Designing a nanobody against an HdeA/HdeB family protein

Target, an HdeA/HdeB family protein from Rhodobacterales: MLRLAVALILSGTPALADAWGDKKCDLYRAAFDDARAMLGSDGISDSFTDGNARFIASGCTEQIRICPQSAKELELADMLTVMTMSEGMASTFVPFGCL

Starting nanobody, numbered sequentially along its chain: EVQLLESGGGEVQPGGSLRLSCAASGFTLSDYAMSWYRQAPGKQREWVSVILISGSTFYAESVKGRFTISRDNAKNTLYLQMSSLRAEDTAVYYCARVLTGGSEGAGLSWGQGTLVTVKP

Here is the predicted structure of the unmutated complex.
């Protein structure tokens, strides 16, 4: 049992490589859920929601750029930016940007 | 050039009130979400309040019911009305413009800060 668990760890599972980032991503996930509850989802596209879900699923490490396209998407993105700063995260942690 | 200039800080007794102002120049204040942050000595900068482009307002739990964020679009000025002040409200208060979706990515643009001291 213990030797099998150690062998799995030694195989370099992705979860061990980014463990200290997991807390920040948990906080972002909670912020995303809270902001949607506070602002409502009218005017939020599937693309915006799916982009955020993909970012969270990557452990908040995938470098994707989610460009808010509606007034509601901008508000949600603004709220998430503010909420992550409240947790001591850099403002560049959030995945928002337009090319 | 974008500038944010905070004013209205000072010394106040517990239970007192202050109104902070943030004069904005180089951009139209109502086109952006605007926020207040504060930083007590030796602490991390902490979010206080936000007013979204729509005018919707949100507050940190520690200031809810005591602080009111507002804006005067004609004067291009953001305000924070603070009341029922406590010793733990002592901090440098910063006005910030929320930048989301720009070509440089998300971020905040800060003012220089104004000191609020709540004396025992």
């Amino acid at each position: 049992m213990l030797r099998l668990a150690v062998a799995l760890i030694l195989s370099g599972t992705p979860a061990l490589a980014d463990a200290w980032g997991d807390k920040k991503c948990d906080l972002y996930r909670a912020a995303f859920d809270d902001a949607r509850a506070m602002l409502g989802s009218d005017g939020i596209s599937d693309s915006f929601t799916d982009g955020n879900a993909r970012f969270i699923a990557s452990g908040c490490t995938e470098q994707i750029r989610i460009c808010p396209q509606s007034a509601k998407e901008l508000e949600l993105a603004d709220m998430l930016t503010v909420m992550t700063m409240s947790e001591g995260m850099a403002s560049t942690f959030v995945p928002f940007g337009c090319l | 050039e974008v500038q944010l200039l905070e004013s209205g800080g000072g010394e106040v007794q517990p239970g007192g009130s202050l109104r902070l102002s943030c004069a904005a120049s180089g951009f139209t204040l109502s086109d952006y979400a605007m926020s207040w942050y504060r930083q007590a000595p030796g602490k991390q900068r902490e979010w206080v309040s936000v007013i979204l482009i729509s005018g919707s307002t949100f507050y940190a739990e520690s200031v809810k019911g005591r602080f009111t964020i507002s804006r005067d679009n004609a004067k291009n000025t953001l305000y924070l009305q603070m009341s029922s002040l406590r010793a733990e409200d002592t901090a440098v208060y910063y006005c910030a413009r929320v930048l989301t979706g720009g070509s440089e990515g998300a971020g905040l643009s800060w003012g220089q800060g104004t000191l609020v001291t709540v004396k025992p």

All structures and binding outcomes here are computed predictions, not measurements.

1. Q: What do F58R in CDR2 and G105R and L108E in CDR3 do to the starting nanobody? A: Predicted binding is greatly reduced, and the mutations are dropped. Phe58 originally rests against target Met38, Leu39 and Met79, and Leu108 against target Met85. The candidate cannot be placed reliably, but charges probably suit these hydrophobic patches poorly.

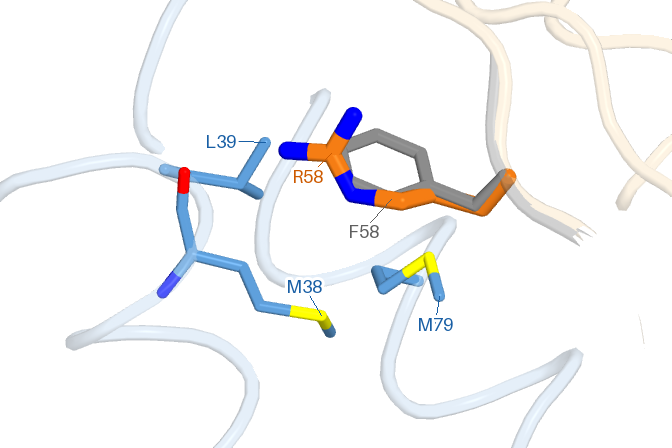
F58R overlaid on the earlier pose, with the old side chain gray, the new one orange, and target Met38, Leu39 and Met79 blue. Throughout, dashed lines are the polar contacts of just the one model drawn; the discussion ignores those that don't recur across predictions.

2. Q: How do A33T in CDR1 and E104R in CDR3 fare? A: They are predicted to strengthen binding, giving a new best design so far. Thr33 keeps alanine's contact with target Asp78 and adds a hydrogen bond to it, a plausible source of the gain. Arg104, like the glutamate before it, only grazes target Arg65.

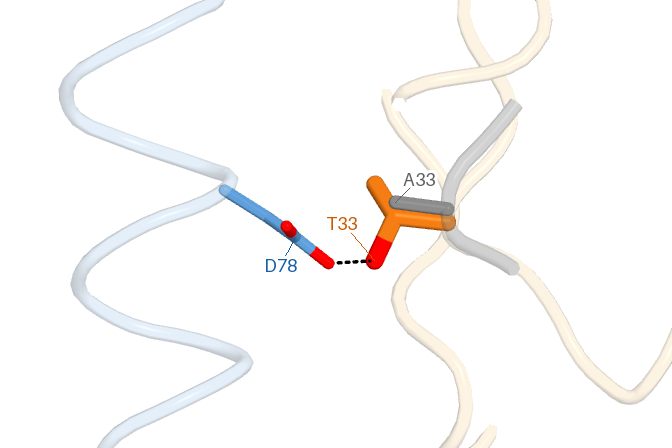
A33T beside target Asp78.

3. Q: What follows from L52K in CDR2 with S103Q in CDR3? A: The candidate is predicted to bind far worse than the best design so far and has no dependable modelled position. Leu52 lies against target Leu39 and Glu75, whereas Ser103 only brushes target Cys98. Losing leucine's hydrophobic contact is the likelier cost, even with a glutamate nearby for lysine.

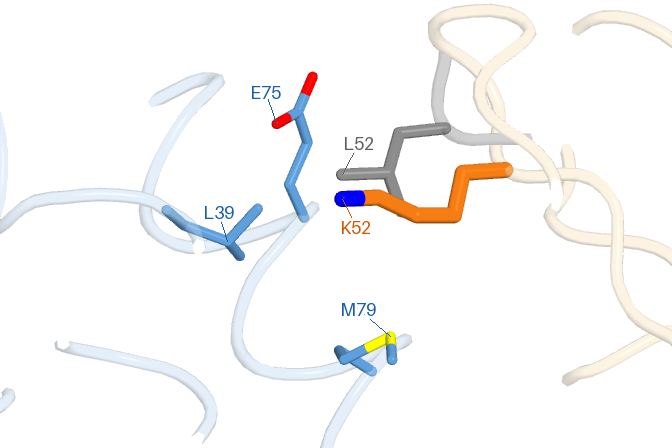
L52K with target Leu39, Glu75 and Met79.

4. Q: How does the design respond to T33A, F58Y and G102V? A: Predicted binding is reduced, so none is kept. Tyr58 preserves phenylalanine's contacts, but Ala33 gives up the hydrogen bond to target Asp78, and Val102 loses glycine's backbone bond to target Cys98. These lost bonds may explain the decline.

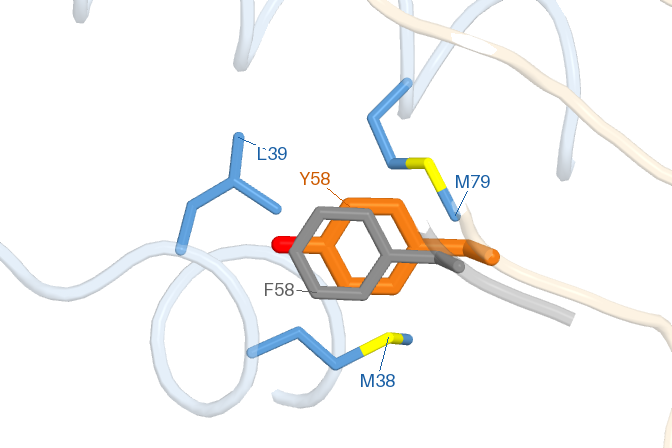
F58Y with target Met38, Leu39 and Met79.

5. Q: What happens when CDR3 takes G102F, G105E and G107T? A: Predicted binding is essentially unchanged, and the best design so far stands. Phe102 loses the backbone hydrogen bond to target Cys98, but binder Ser103 picks it up, perhaps compensating. Binder positions 105 and 107 only skim the target before and after.

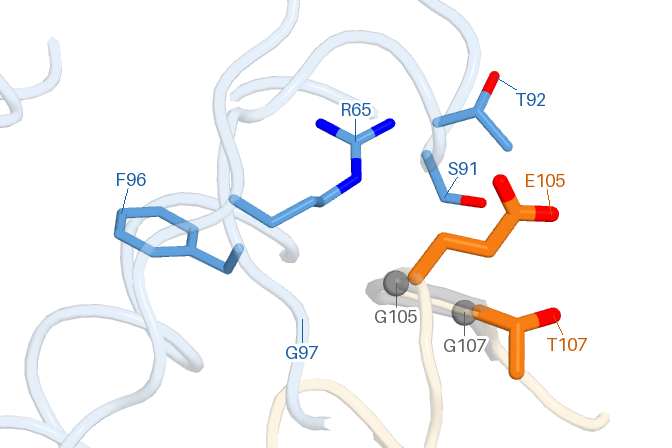
G105E and G107T near target Arg65, Ser91, Thr92, Phe96 and Gly97.

6. Q: What is the effect of L52K, T100Y and G105W? A: The candidate badly underperforms in silico and yields no trustworthy complex. It removes Leu52 again, along with Thr100, which hydrogen-bonds to target Asp78 and touches target Ala77 and Phe96. Tyrosine may be too bulky there, although the lysine could account for the drop.

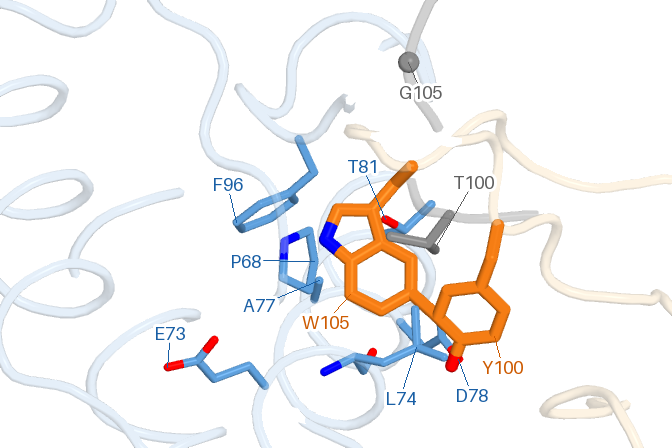
T100Y and G105W overlaid on the earlier pose, near target Ala77, Asp78, Thr81 and Phe96.

7. Q: Where do S54H, F58S and A106S lead? A: The modelled interface deteriorates sharply. His54 keeps a backbone hydrogen bond to target Glu75 but loses serine's side-chain bond, and Ser106 gives up alanine's contact with target Thr81. Ser58 hardly reaches target Met79 and leaves target Met38 and Leu39, probably uncovering a patch that needs a larger side chain.

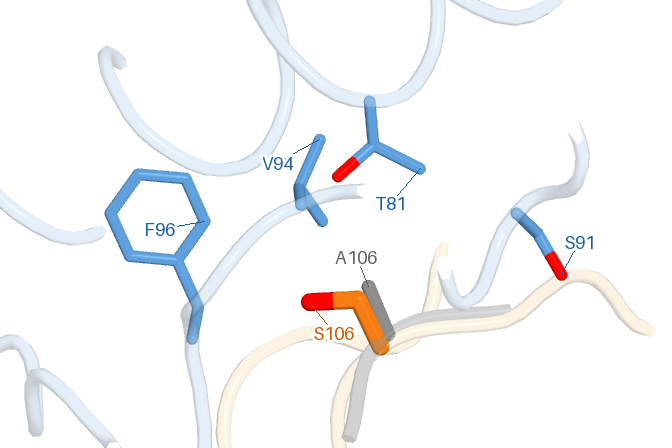
A106S with target Thr81, Ser91, Val94 and Phe96.

8. Q: What comes of pairing L52T with A106V? A: The pair is predicted to weaken binding greatly. Binder position 52 trades target Leu39 for Met79, and position 106 trades target Thr81 for Val94 and Phe96. The nanobody framework also loses contacts with target Val82 and Ser86, suggesting that the binder sits less snugly.

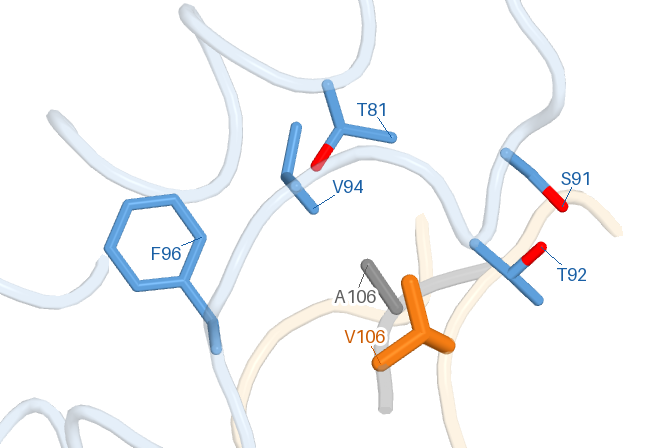
A106V with target Thr81, Ser91, Thr92, Val94 and Phe96.

9. Q: How does CDR2 respond to L52F and F58Y? A: Predicted binding is improved, and this becomes the best design so far. Phe52 retains leucine's contacts with target Leu39 and Glu75 and also reaches Met79, while Tyr58 leaves that methionine but still covers target Met38 and Leu39. The rings may share this largely hydrophobic surface better, outweighing a lost backbone bond from binder Ser54 to target Glu75.

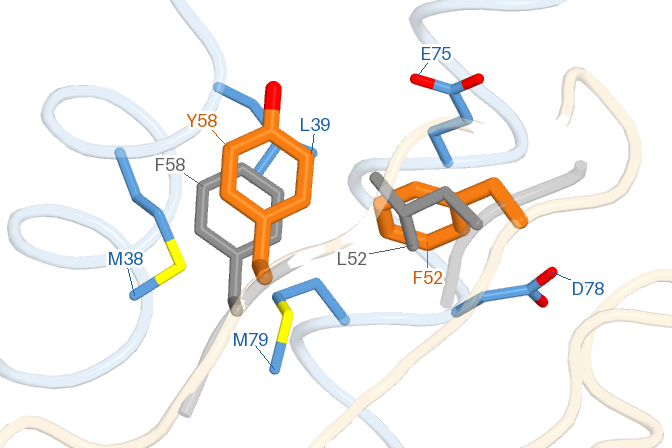
L52F and F58Y with target Met38, Leu39, Glu75 and Met79.

10. Q: What do T33A and T100V bring? A: The candidate is predicted to bind much worse than the best design so far. Both threonines hydrogen-bond to target Asp78, and neither replacement side chain can. Val100 does touch target Leu74, Ala77 and Asp78, but nonpolar contact seems a poor substitute for bonding to the carboxylate.

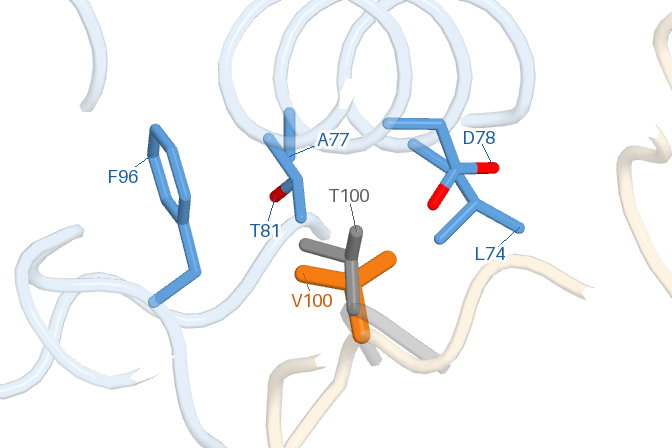
T100V with target Leu74, Ala77 and Asp78.

11. Q: How do F52Y and S103N perform? A: Predicted binding falls steeply, leaving no reliable arrangement to inspect. Ser103 has little contact to lose, so suspicion falls on Tyr52. Its added hydroxyl may fit poorly where phenylalanine nestles among target Leu39, Glu75 and Met79.

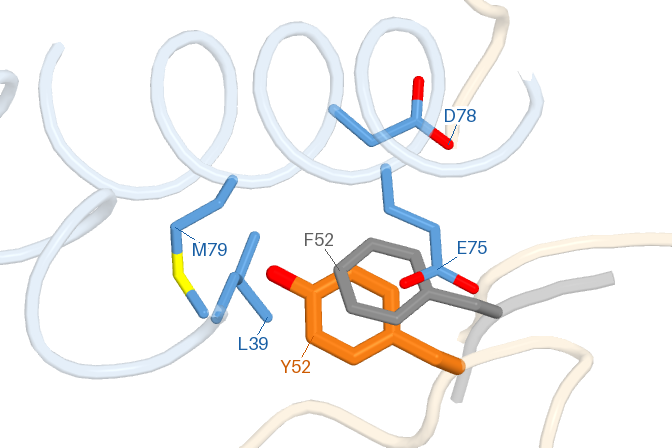
F52Y with target Leu39, Glu75, Asp78 and Met79.

12. Q: What if F52Y comes with V98R and T100H? A: This candidate heavily underperforms in silico, and its placement is uncertain. Val98 sits against target Asp78 and Thr81, and Thr100 bonds to that aspartate. Arginine and histidine could complement an acid but may crowd this one, and Tyr52 remains a suspect.

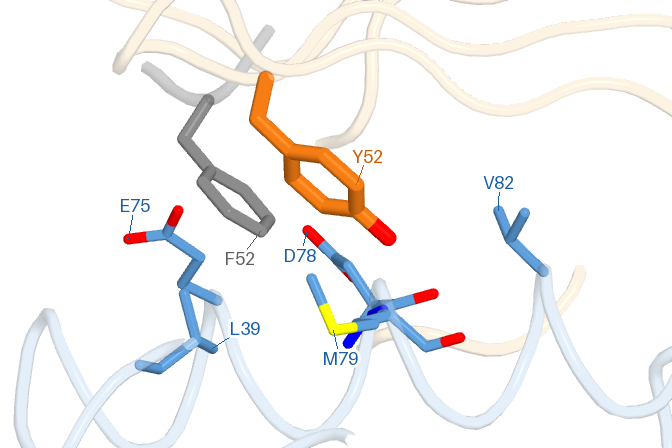
F52Y with target Leu39, Glu75, Met79 and Val82.

13. Q: What results from F52N and S54Y? A: They are predicted to weaken binding severely, and no credible complex emerges. Asparagine probably cannot replace the ring's contacts with target Leu39 and Met79. Tyrosine may also hold its hydroxyl too far out to reproduce Ser54's bond to target Glu75.

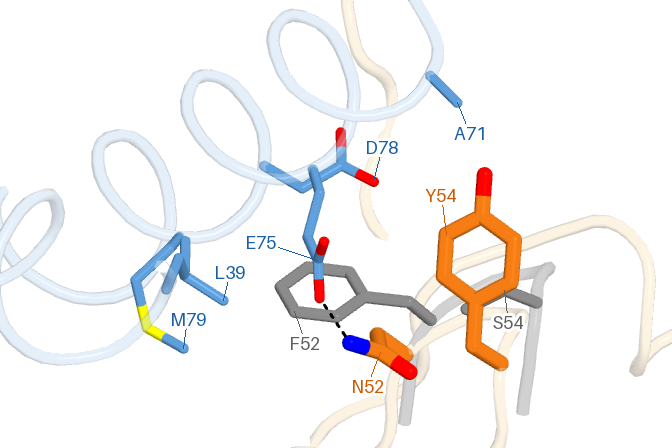
F52N and S54Y with target Leu39, Ala71, Glu75 and Met79.

14. Q: How do T33V, Y58F and T100I compare with the best design so far? A: Predicted binding is far poorer, with no well-defined binding position. Valine and isoleucine branch like threonine but lack its hydroxyl, removing both side-chain bonds to target Asp78. That seems a likelier cause than Phe58, which earlier designs accommodate.

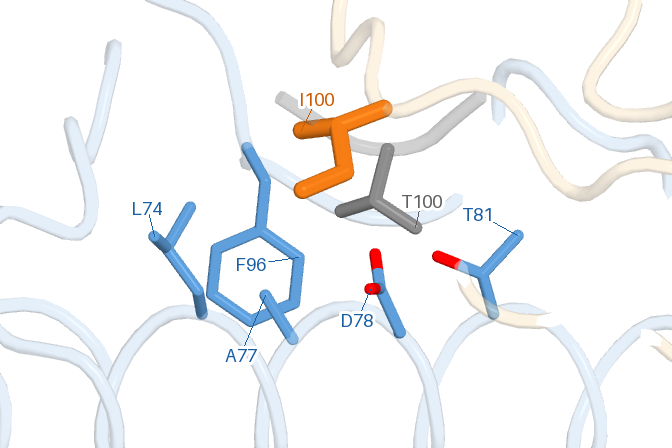
T100I with target Leu74, Ala77, Asp78, Thr81 and Phe96.

15. Q: What difference do Y58M and V98W make? A: The candidate is predicted to bind far worse and cannot be positioned with certainty. Tryptophan may overfill valine's space against target Asp78 and Thr81, while methionine removes the ring covering target Met38 and Leu39. Their effects cannot be separated.

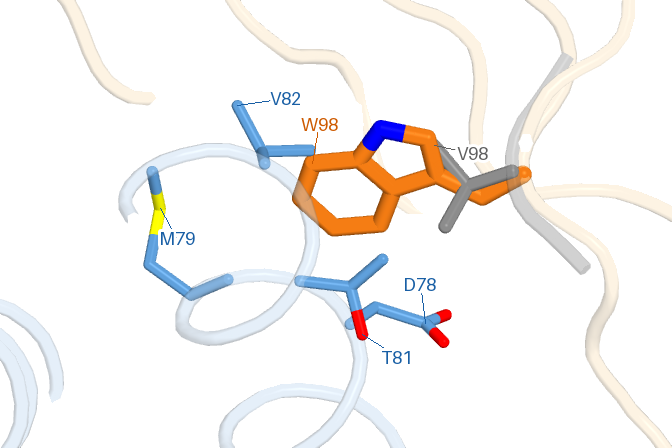
V98W overlaid on the earlier pose, with target Asp78, Met79, Thr81 and Val82.

16. Q: How does CDR3 respond to L99V, T100Q and G102V? A: The candidate outperforms the best design so far in silico and replaces it. Gln100 keeps threonine's hydrogen bond to target Asp78, adds others to target Thr81 and the Ala77 backbone, and touches target Phe96. Where glycine only grazes target Gly97, Val102 makes backbone bonds with target Cys98 and Leu99 and leans on the latter. Binder Arg104 now engages target Ile64, Arg65 and Pro95, while binder position 99 still makes no lasting contact. The gain may reflect better seating of the whole loop.

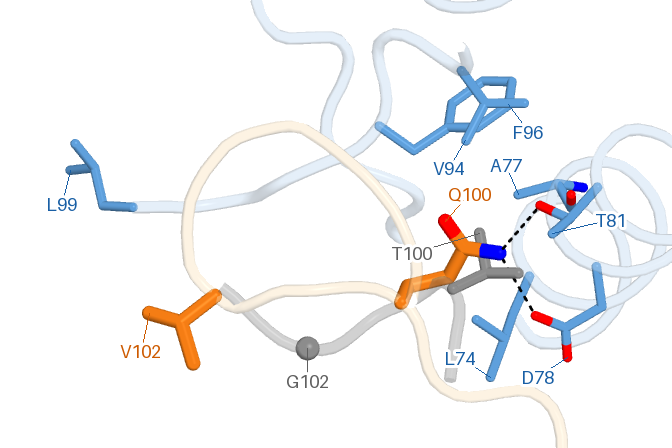
T100Q and G102V with target Ala77, Asp78, Thr81, Phe96 and Leu99.

The overall best design carries A33T, L52F, F58Y, L99V, T100Q, G102V and E104R, and is predicted to bind far better than the start: EVQLLESGGGEVQPGGSLRLSCAASGFTLSDYTMSWYRQAPGKQREWVSVIFISGSTYYAESVKGRFTISRDNAKNTLYLQMSSLRAEDTAVYYCARVVQGVSRGAGLSWGQGTLVTVKP

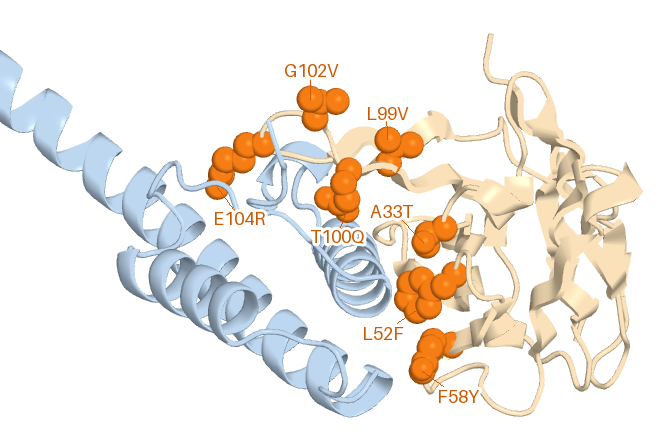
The final complex, with the target pale blue, the binder pale orange and side chains that differ from the start as orange spheres.

The predictions favor a binder that hydrogen-bonds to the target's acids and covers the hydrophobic surface beside them. Binder Thr33 and Gln100 supply neutral donors to target Asp78, as Ser54 does to target Glu75. Binder Phe52 and Tyr58 lay rings across target Met38, Leu39 and Met79, and compact Val98 fits against target Asp78 and Thr81. Binder Tyr37, Trp47, Val50, Leu108 and Trp110 together cover target Val82 and Met85, while the CDR3 backbone at 102, 105 and 106 bonds to the target's C-terminal stretch.

Because every candidate combines mutations, the things to avoid are inferences. In the binder, the predictions disfavor polar or charged groups at 52, small or charged residues at 58, bulk at 98, charge at 108, nonpolar side chains at 33 or 100, and rings at 100.